The target was the DUF302 domain-containing protein from Bacteroidia bacterium.

Target sequence: MFIENNSRFDFDTTVEKIRELVANGGWSLLHVHDIKGIIGNKGYDVLPVTVMEVCKAPLSAKILGSDDDRAISVMMPCRISVYQKGNGDVVIGRMDAASMATGMEGAGAEVMLEAFRQMEEILAPVLV

Starting minibinder sequence: SEEEKEFRRRLFDLNLRYLRAKRNGASLEELREVYREMLELFDEIRRVSERRGDSEATQYIKTLRRMAKNALEKIEKRIEKAQ

This is the structural model for those sequences.
Amino acid sequence: MFIENNSRFDFDTTVEKIRELVANGGWSLLHVHDIKGIIGNKGYDVLPVTVMEVCKAPLSAKILGSDDDRAISVMMPCRISVYQKGNGDVVIGRMDAASMATGMEGAGAEVMLEAFRQMEEILAPVLV
Amino acid sequence: SEEEKEFRRRLFDLNLRYLRAKRNGASLEELREVYREMLELFDEIRRVSERRGDSEATQYIKTLRRMAKNALEKIEKRIEKAQ
């Protein structure tokens, strides 16, 4: 379902480096959600977790161009999760595209796989 | 693990191969072969997870295998009708 790897860096550095890598890879960073801060404002306490929404518009347009593939929008934009565990490990999480594509038939699934391939290349320098 | 990375790479490549072949008008027999290879990969992964006693991974792989088998059966029915 998900791919998780430890980061080579602490929590804040990991988020900063991913921001840079996303931009350098030609992707847009649409939003950064500080989940700890968001739910902390509502009175709940969790360890650090930030979700980054990333997009490459040409790939998104190819997926959404046919009614047959528009259901893929449930998984769009691509999301990269960075969270810190109780033992101090910083983890980078994202969807396992190969597993999700199993049984898919449409051209949009092919584009989805390419998007995730690019995302894995973007993340590679920060992964242990 | 390195094994997990390799399994994900092989599954990624098989799915991409299937989708590209389908877009390019490959025969039903060719598409069937890709899914047969996918089932073999899932059987390989399942045996590894069973040896490790990893029941959560084993159950996940069985679910993926079931989905792939259902897709293969649809292809086989189409081949049977074309005969």

All structures and binding effects described here were computed, not measured.

Trial 1 made two replacements, N to L at position 15 (helix 1) and M to F at position 38 (helix 2), and the target was predicted to find this binder a far looser partner. N15 had hydrogen-bonded to the backbone of target A98, which leucine cannot do, while M38 had only grazed target T102. The variant could not be placed reliably, so the cause remained uncertain.

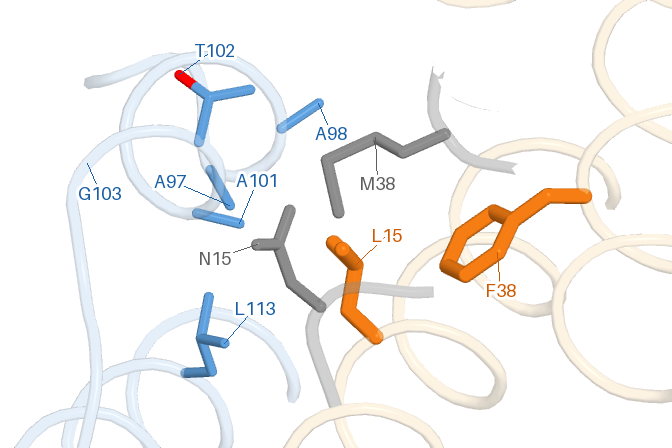
N to L at position 15 and M to F at position 38 near target A98, A101 and T102, with old side chains gray, new ones orange and target residues blue. These views use one predicted model apiece and draw its polar contacts as dashes; the text follows the consensus of the predictions, so the two can differ.

In trial 2, the variant with K to V at position 22 and R to L at position 23 showed far poorer predicted binding. These helix 1 residues had formed salt bridges with target E105 and E110, respectively. No dependable complex emerged, but removing positive charge beside two glutamates was a plausible cause.

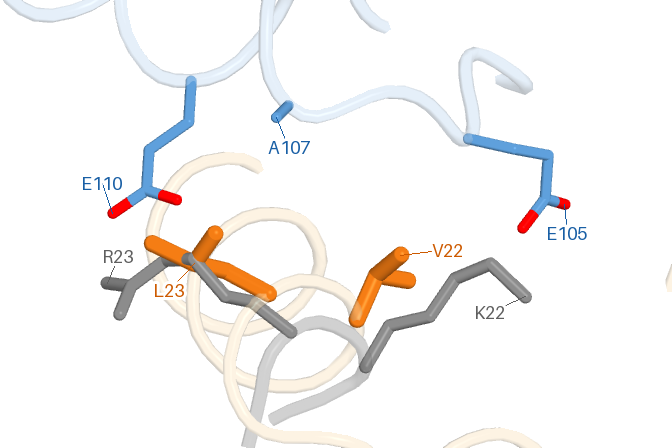
K to V at position 22 and R to L at position 23, overlaid on the parent's pose near target E105 and E110.

Under trial 3's R to N at position 8 and Y to N at position 18, both in helix 1, predicted binding was severely impaired. R8 had rested against target I3, and Y18 had lain against and hydrogen-bonded to target E105. Asparagine may have been too short for either job, though no trustworthy pose confirmed this.

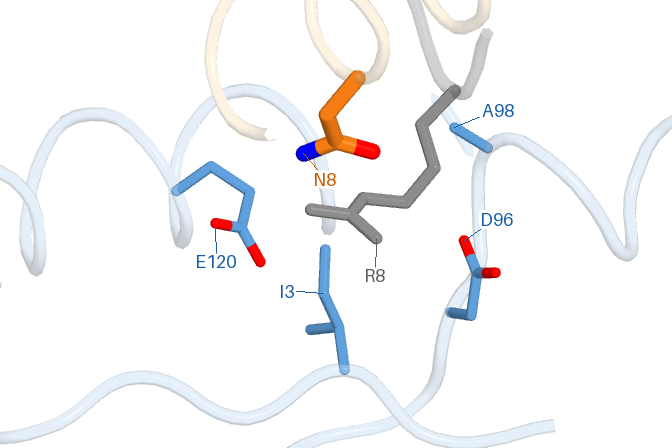
R to N at position 8, near target I3 and D96.

What trial 4's R to P at position 8 and Y to F at position 60 did to predicted binding was reduce it sharply. In helix 3, Y60 had hydrogen-bonded to target S99 and the M1 backbone. Phenylalanine lacks that hydroxyl, but proline may also have disrupted helix 1; the variant's placement was unresolved.

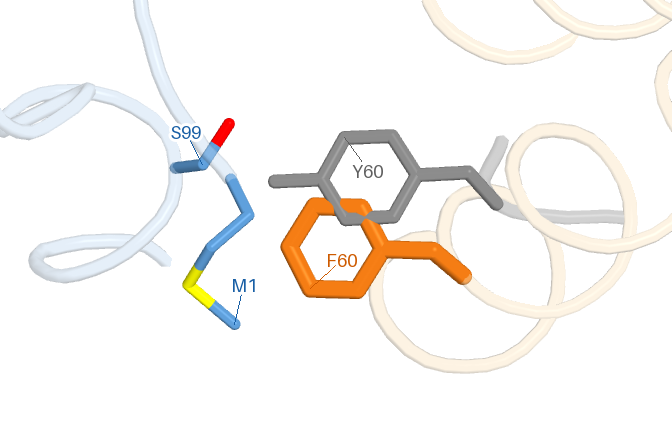
Y to F at position 60, near target M1 and S99.

With trial 5's F to Y at position 12 and L to Y at position 19, both in helix 1, the target had a looser predicted partner. Y12 kept its predecessor's contacts with target A98 and L113. Y19 added hydrogen bonds to the target backbone at A101 and M104, but binder positions 18, 19 and 22 stopped packing against target E105, which may have outweighed them.

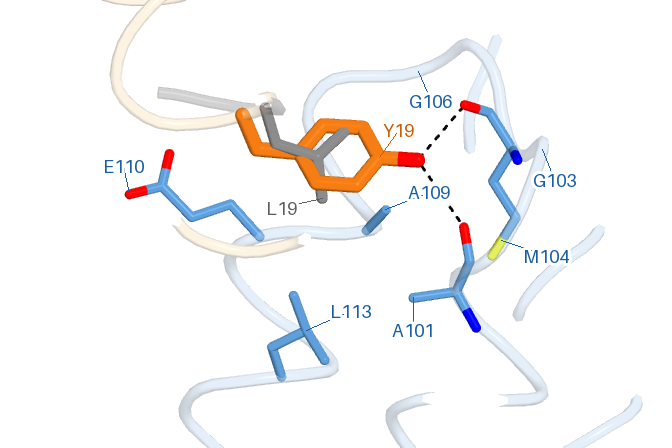
L to Y at position 19, near target A101, M104, A109 and E110.

In trial 6, the variant with F to A at position 12 and K to S at position 22 showed poorer modelled binding. A12 touched target F116 instead of A98 and L113, and S22 could not keep the salt bridge to target E105. A new bridge from binder D13 to target R117 apparently did not compensate.

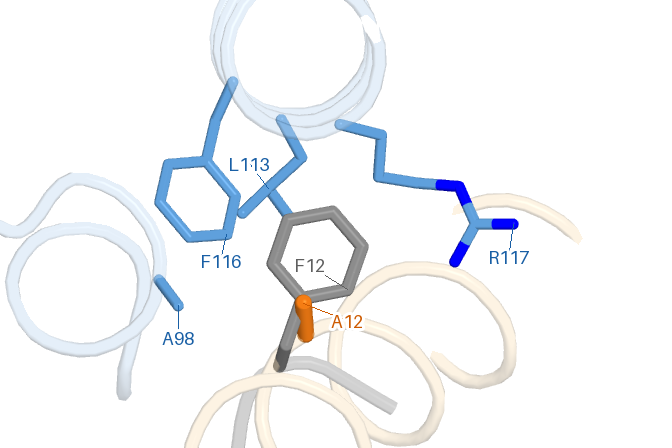
F to A at position 12, near target A98, L113 and F116.

Under trial 7's F to Y at position 12 and L to W at position 19, computed binding was impaired. Y12 added a hydrogen bond to the backbone of target L113, and W19 extended leucine's contacts to target G106 and A107. Yet binder Y18 again lost target E105, suggesting that a large ring at position 19 displaced its neighbour.

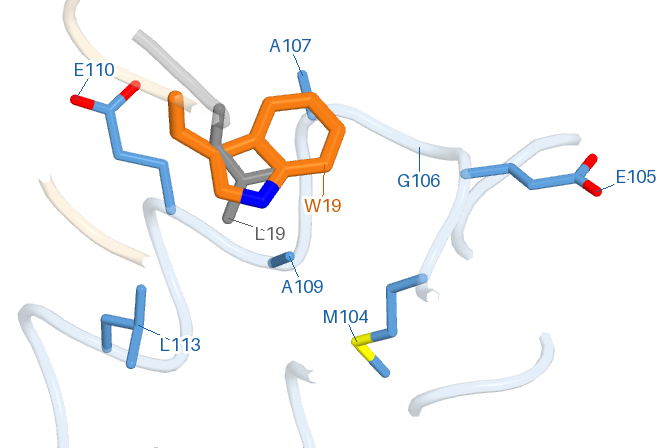
L to W at position 19, near target E105, G106, A107 and E110.

The predicted effect of trial 8's R to P at position 23 and L to D at position 64 was to reduce binding. Proline removed a salt bridge to target E110. In helix 3, D64 hydrogen-bonded to target S99, which leucine had simply leaned on, while binder Y60 lost its hydrogen bonds. Either replacement could have been responsible.

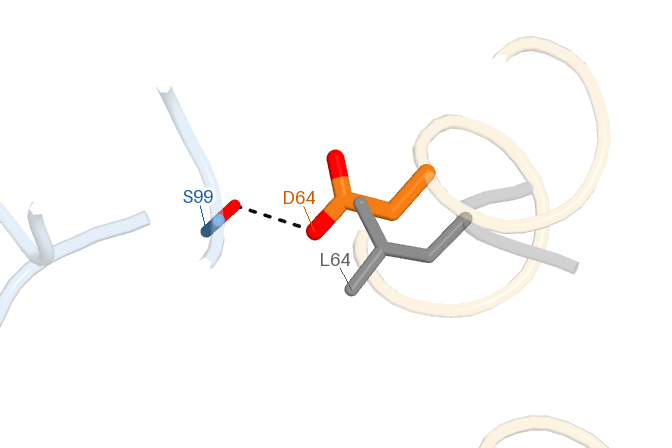
L to D at position 64, near target S99.

With trial 9's R to F at position 20 (helix 1) and Y to L at position 60, the target was expected to find the binder a looser partner. F20 only brushed target E110, formerly a salt-bridge partner. L60 scarcely reached target M1 and lacked tyrosine's hydrogen bonds. The lost charge pairing plausibly contributed.

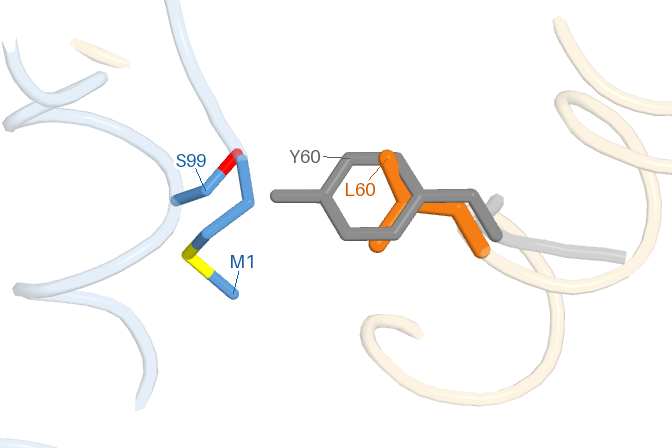
Y to L at position 60, near target M1 and S99.

In trial 10, the variant with L to Y at position 16 (helix 1) and Y to S at position 35 (helix 2) showed poorer predicted binding. L16 had nestled against target E110 and L113, which Y16 hardly met, perhaps because its ring fitted badly. Serine seemed too short to retain Y35's hydrogen bond to the backbone of target G103.

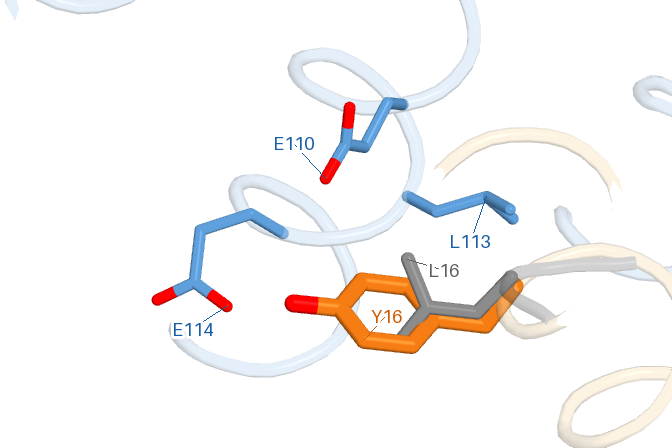
L to Y at position 16, near target E110, L113 and E114.

Under trial 11's R to L at position 20 and R to E at position 23, predicted binding was greatly impaired. Both arginines had paired with target E110. The variant had no reliable pose, but losing both charges and adding a negative one probably made this patch repulsive. The starting design remained the parent sequence.

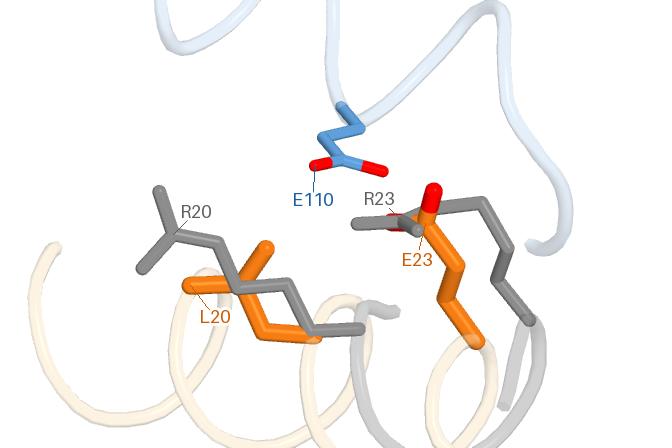
R to L at position 20 and R to E at position 23, near target E110.

What trial 12's Y to T at position 60 and A to L at position 71, both in helix 3, did to predicted binding was improve it. T60 still touched target M1 without tyrosine's hydrogen bonds. L71 reached target G103 and E105, where alanine had made no lasting contact. Covering this loop may have supplied the gain, though neither replacement was tested alone. Both entered the parent sequence.

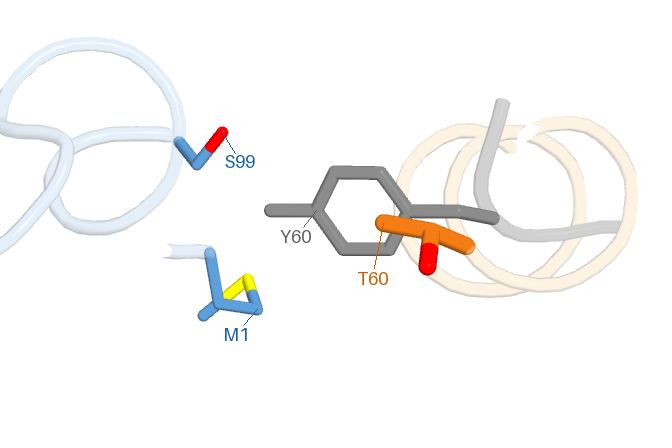
Y to T at position 60, near target M1 and S99.

With trial 13's L to Y at position 11 and N to A at position 15, both in helix 1, the target had a looser predicted partner. Y11 kept leucine's contact with target A98 and added hydrogen bonds to D96 and the S99 backbone, but A15 lost the bond to the A98 backbone. The binder shifted, and its Y18 and L19 left target E105, a likely cost.

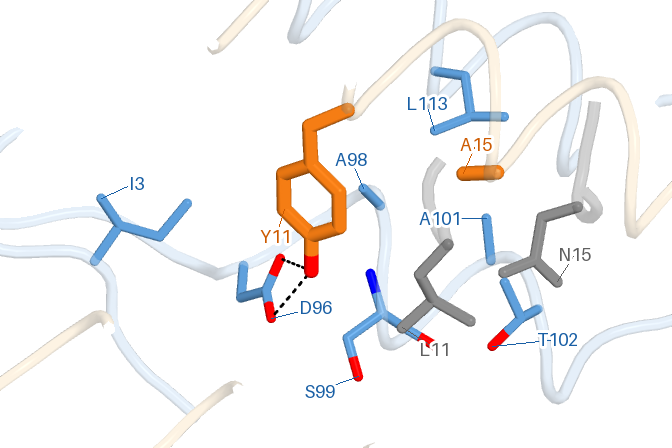
L to Y at position 11 and N to A at position 15, near target D96, A98 and S99.

In trial 14, the variant with Y to F at position 18 and F to L at position 42 (helix 2) showed better predicted binding and became the parent sequence. F18 stayed against target E105, suggesting that the ring mattered more than the hydroxyl. L42 drew back from target T102, perhaps making room for binder N15 to hydrogen-bond to it and L64 to touch it, as both now did.

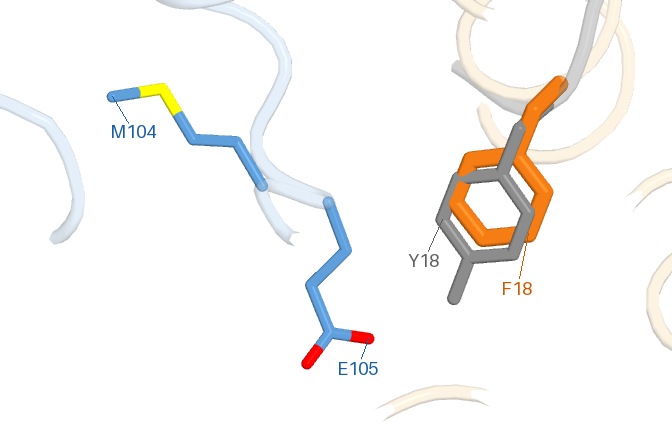
Y to F at position 18, near target M104 and E105.

Under trial 15's F to Y at position 12 and M to I at position 38, modelled binding was improved, and both joined the parent sequence. Y12 gave up target A98 but stayed against L113 and hydrogen-bonded to its backbone. Position 38 had no consistent target contact before or after. The new bond may have helped, although it had not rescued trial 7.

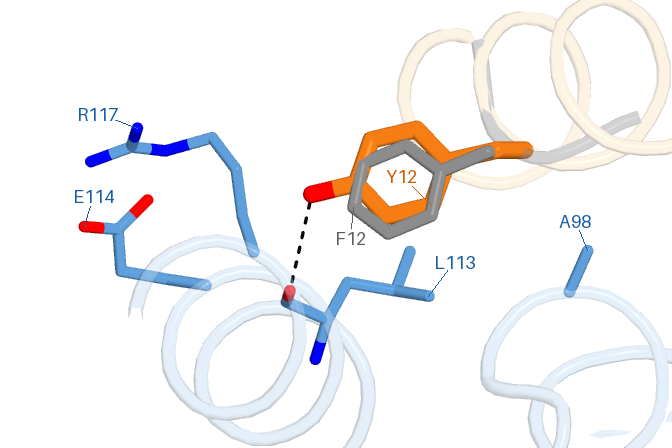
F to Y at position 12, near target A98, L113 and R117.

The predicted effect of trial 16's R to E at position 20 and L to A at position 71 was to reduce binding greatly. E20 put a negative charge beside target E110, presumably turning attraction into repulsion. A71 surrendered most of leucine's contact with target G103 and E105, and binder K74 lost its salt bridge to E105.

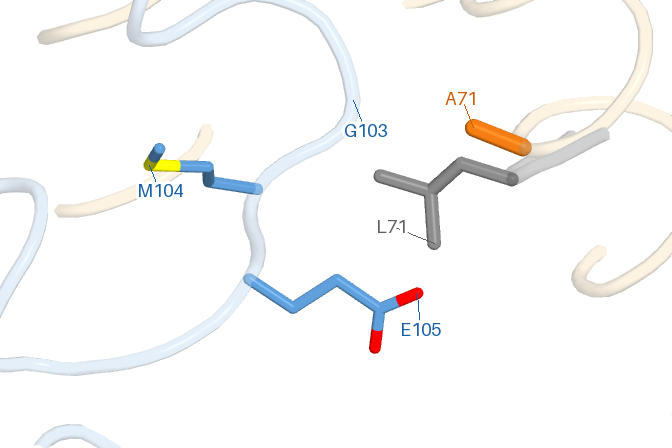
L to A at position 71, near target G103, M104 and E105.

With trial 17's L to Y at position 11 and L to F at position 42, the target was predicted to find the binder a far looser partner. Y11 reached target F116 as well as A98, while F42 lost even a light touch on T102. The binder shifted, breaking its hold on target I3, D96 and the L113 backbone. Both Y11 variants moved, suggesting that tyrosine was too bulky there.

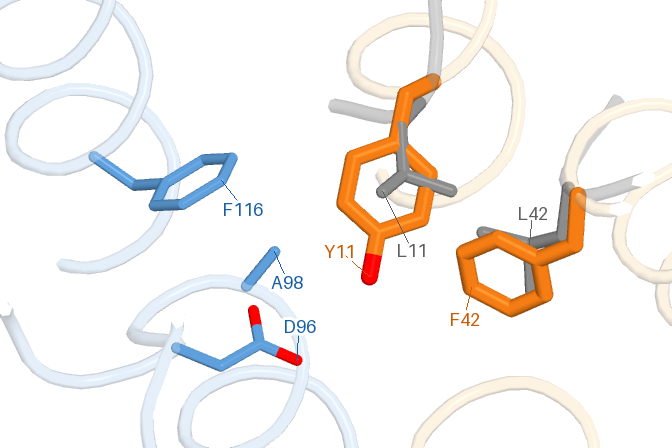
L to Y at position 11 and L to F at position 42 near target D96, A98 and F116, with the parent overlaid on the new pose.

The best design came from trial 15, carried Y12, F18, I38, L42, T60 and L71, and was predicted to bind far better than the start.

Final sequence: SEEEKEFRRRLYDLNLRFLRAKRNGASLEELREVYREILELLDEIRRVSERRGDSEATQTIKTLRRMAKNLLEKIEKRIEKAQ

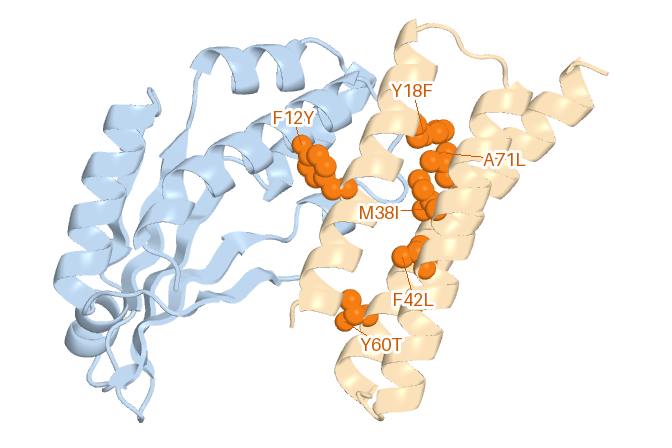
The final complex, with the target pale blue, the binder pale orange and side chains that differ from the start as orange spheres.

The predictions favored positive charge around the target's glutamates: binder R20 and R23 at E110, and K74 and R78 at E105, with K22 alongside. They favored hydrophobic F18, L19 and L71 against the target's E105 loop, L16 and an aromatic residue at position 12 against target L113, L11 against target A98, and L64 against target S99 and T102. Binder N15 and Y35 supplied hydrogen bonds to the target backbone, and the long R8 reached target I3 and D96, whereas the tyrosines at positions 18 and 60 were replaceable. Because replacements came in pairs, individual preferences remained inferences, but the predictions argued against neutral or acidic residues at positions 20, 22 and 23, large rings at 11, 16 and 19, and proline in helix 1.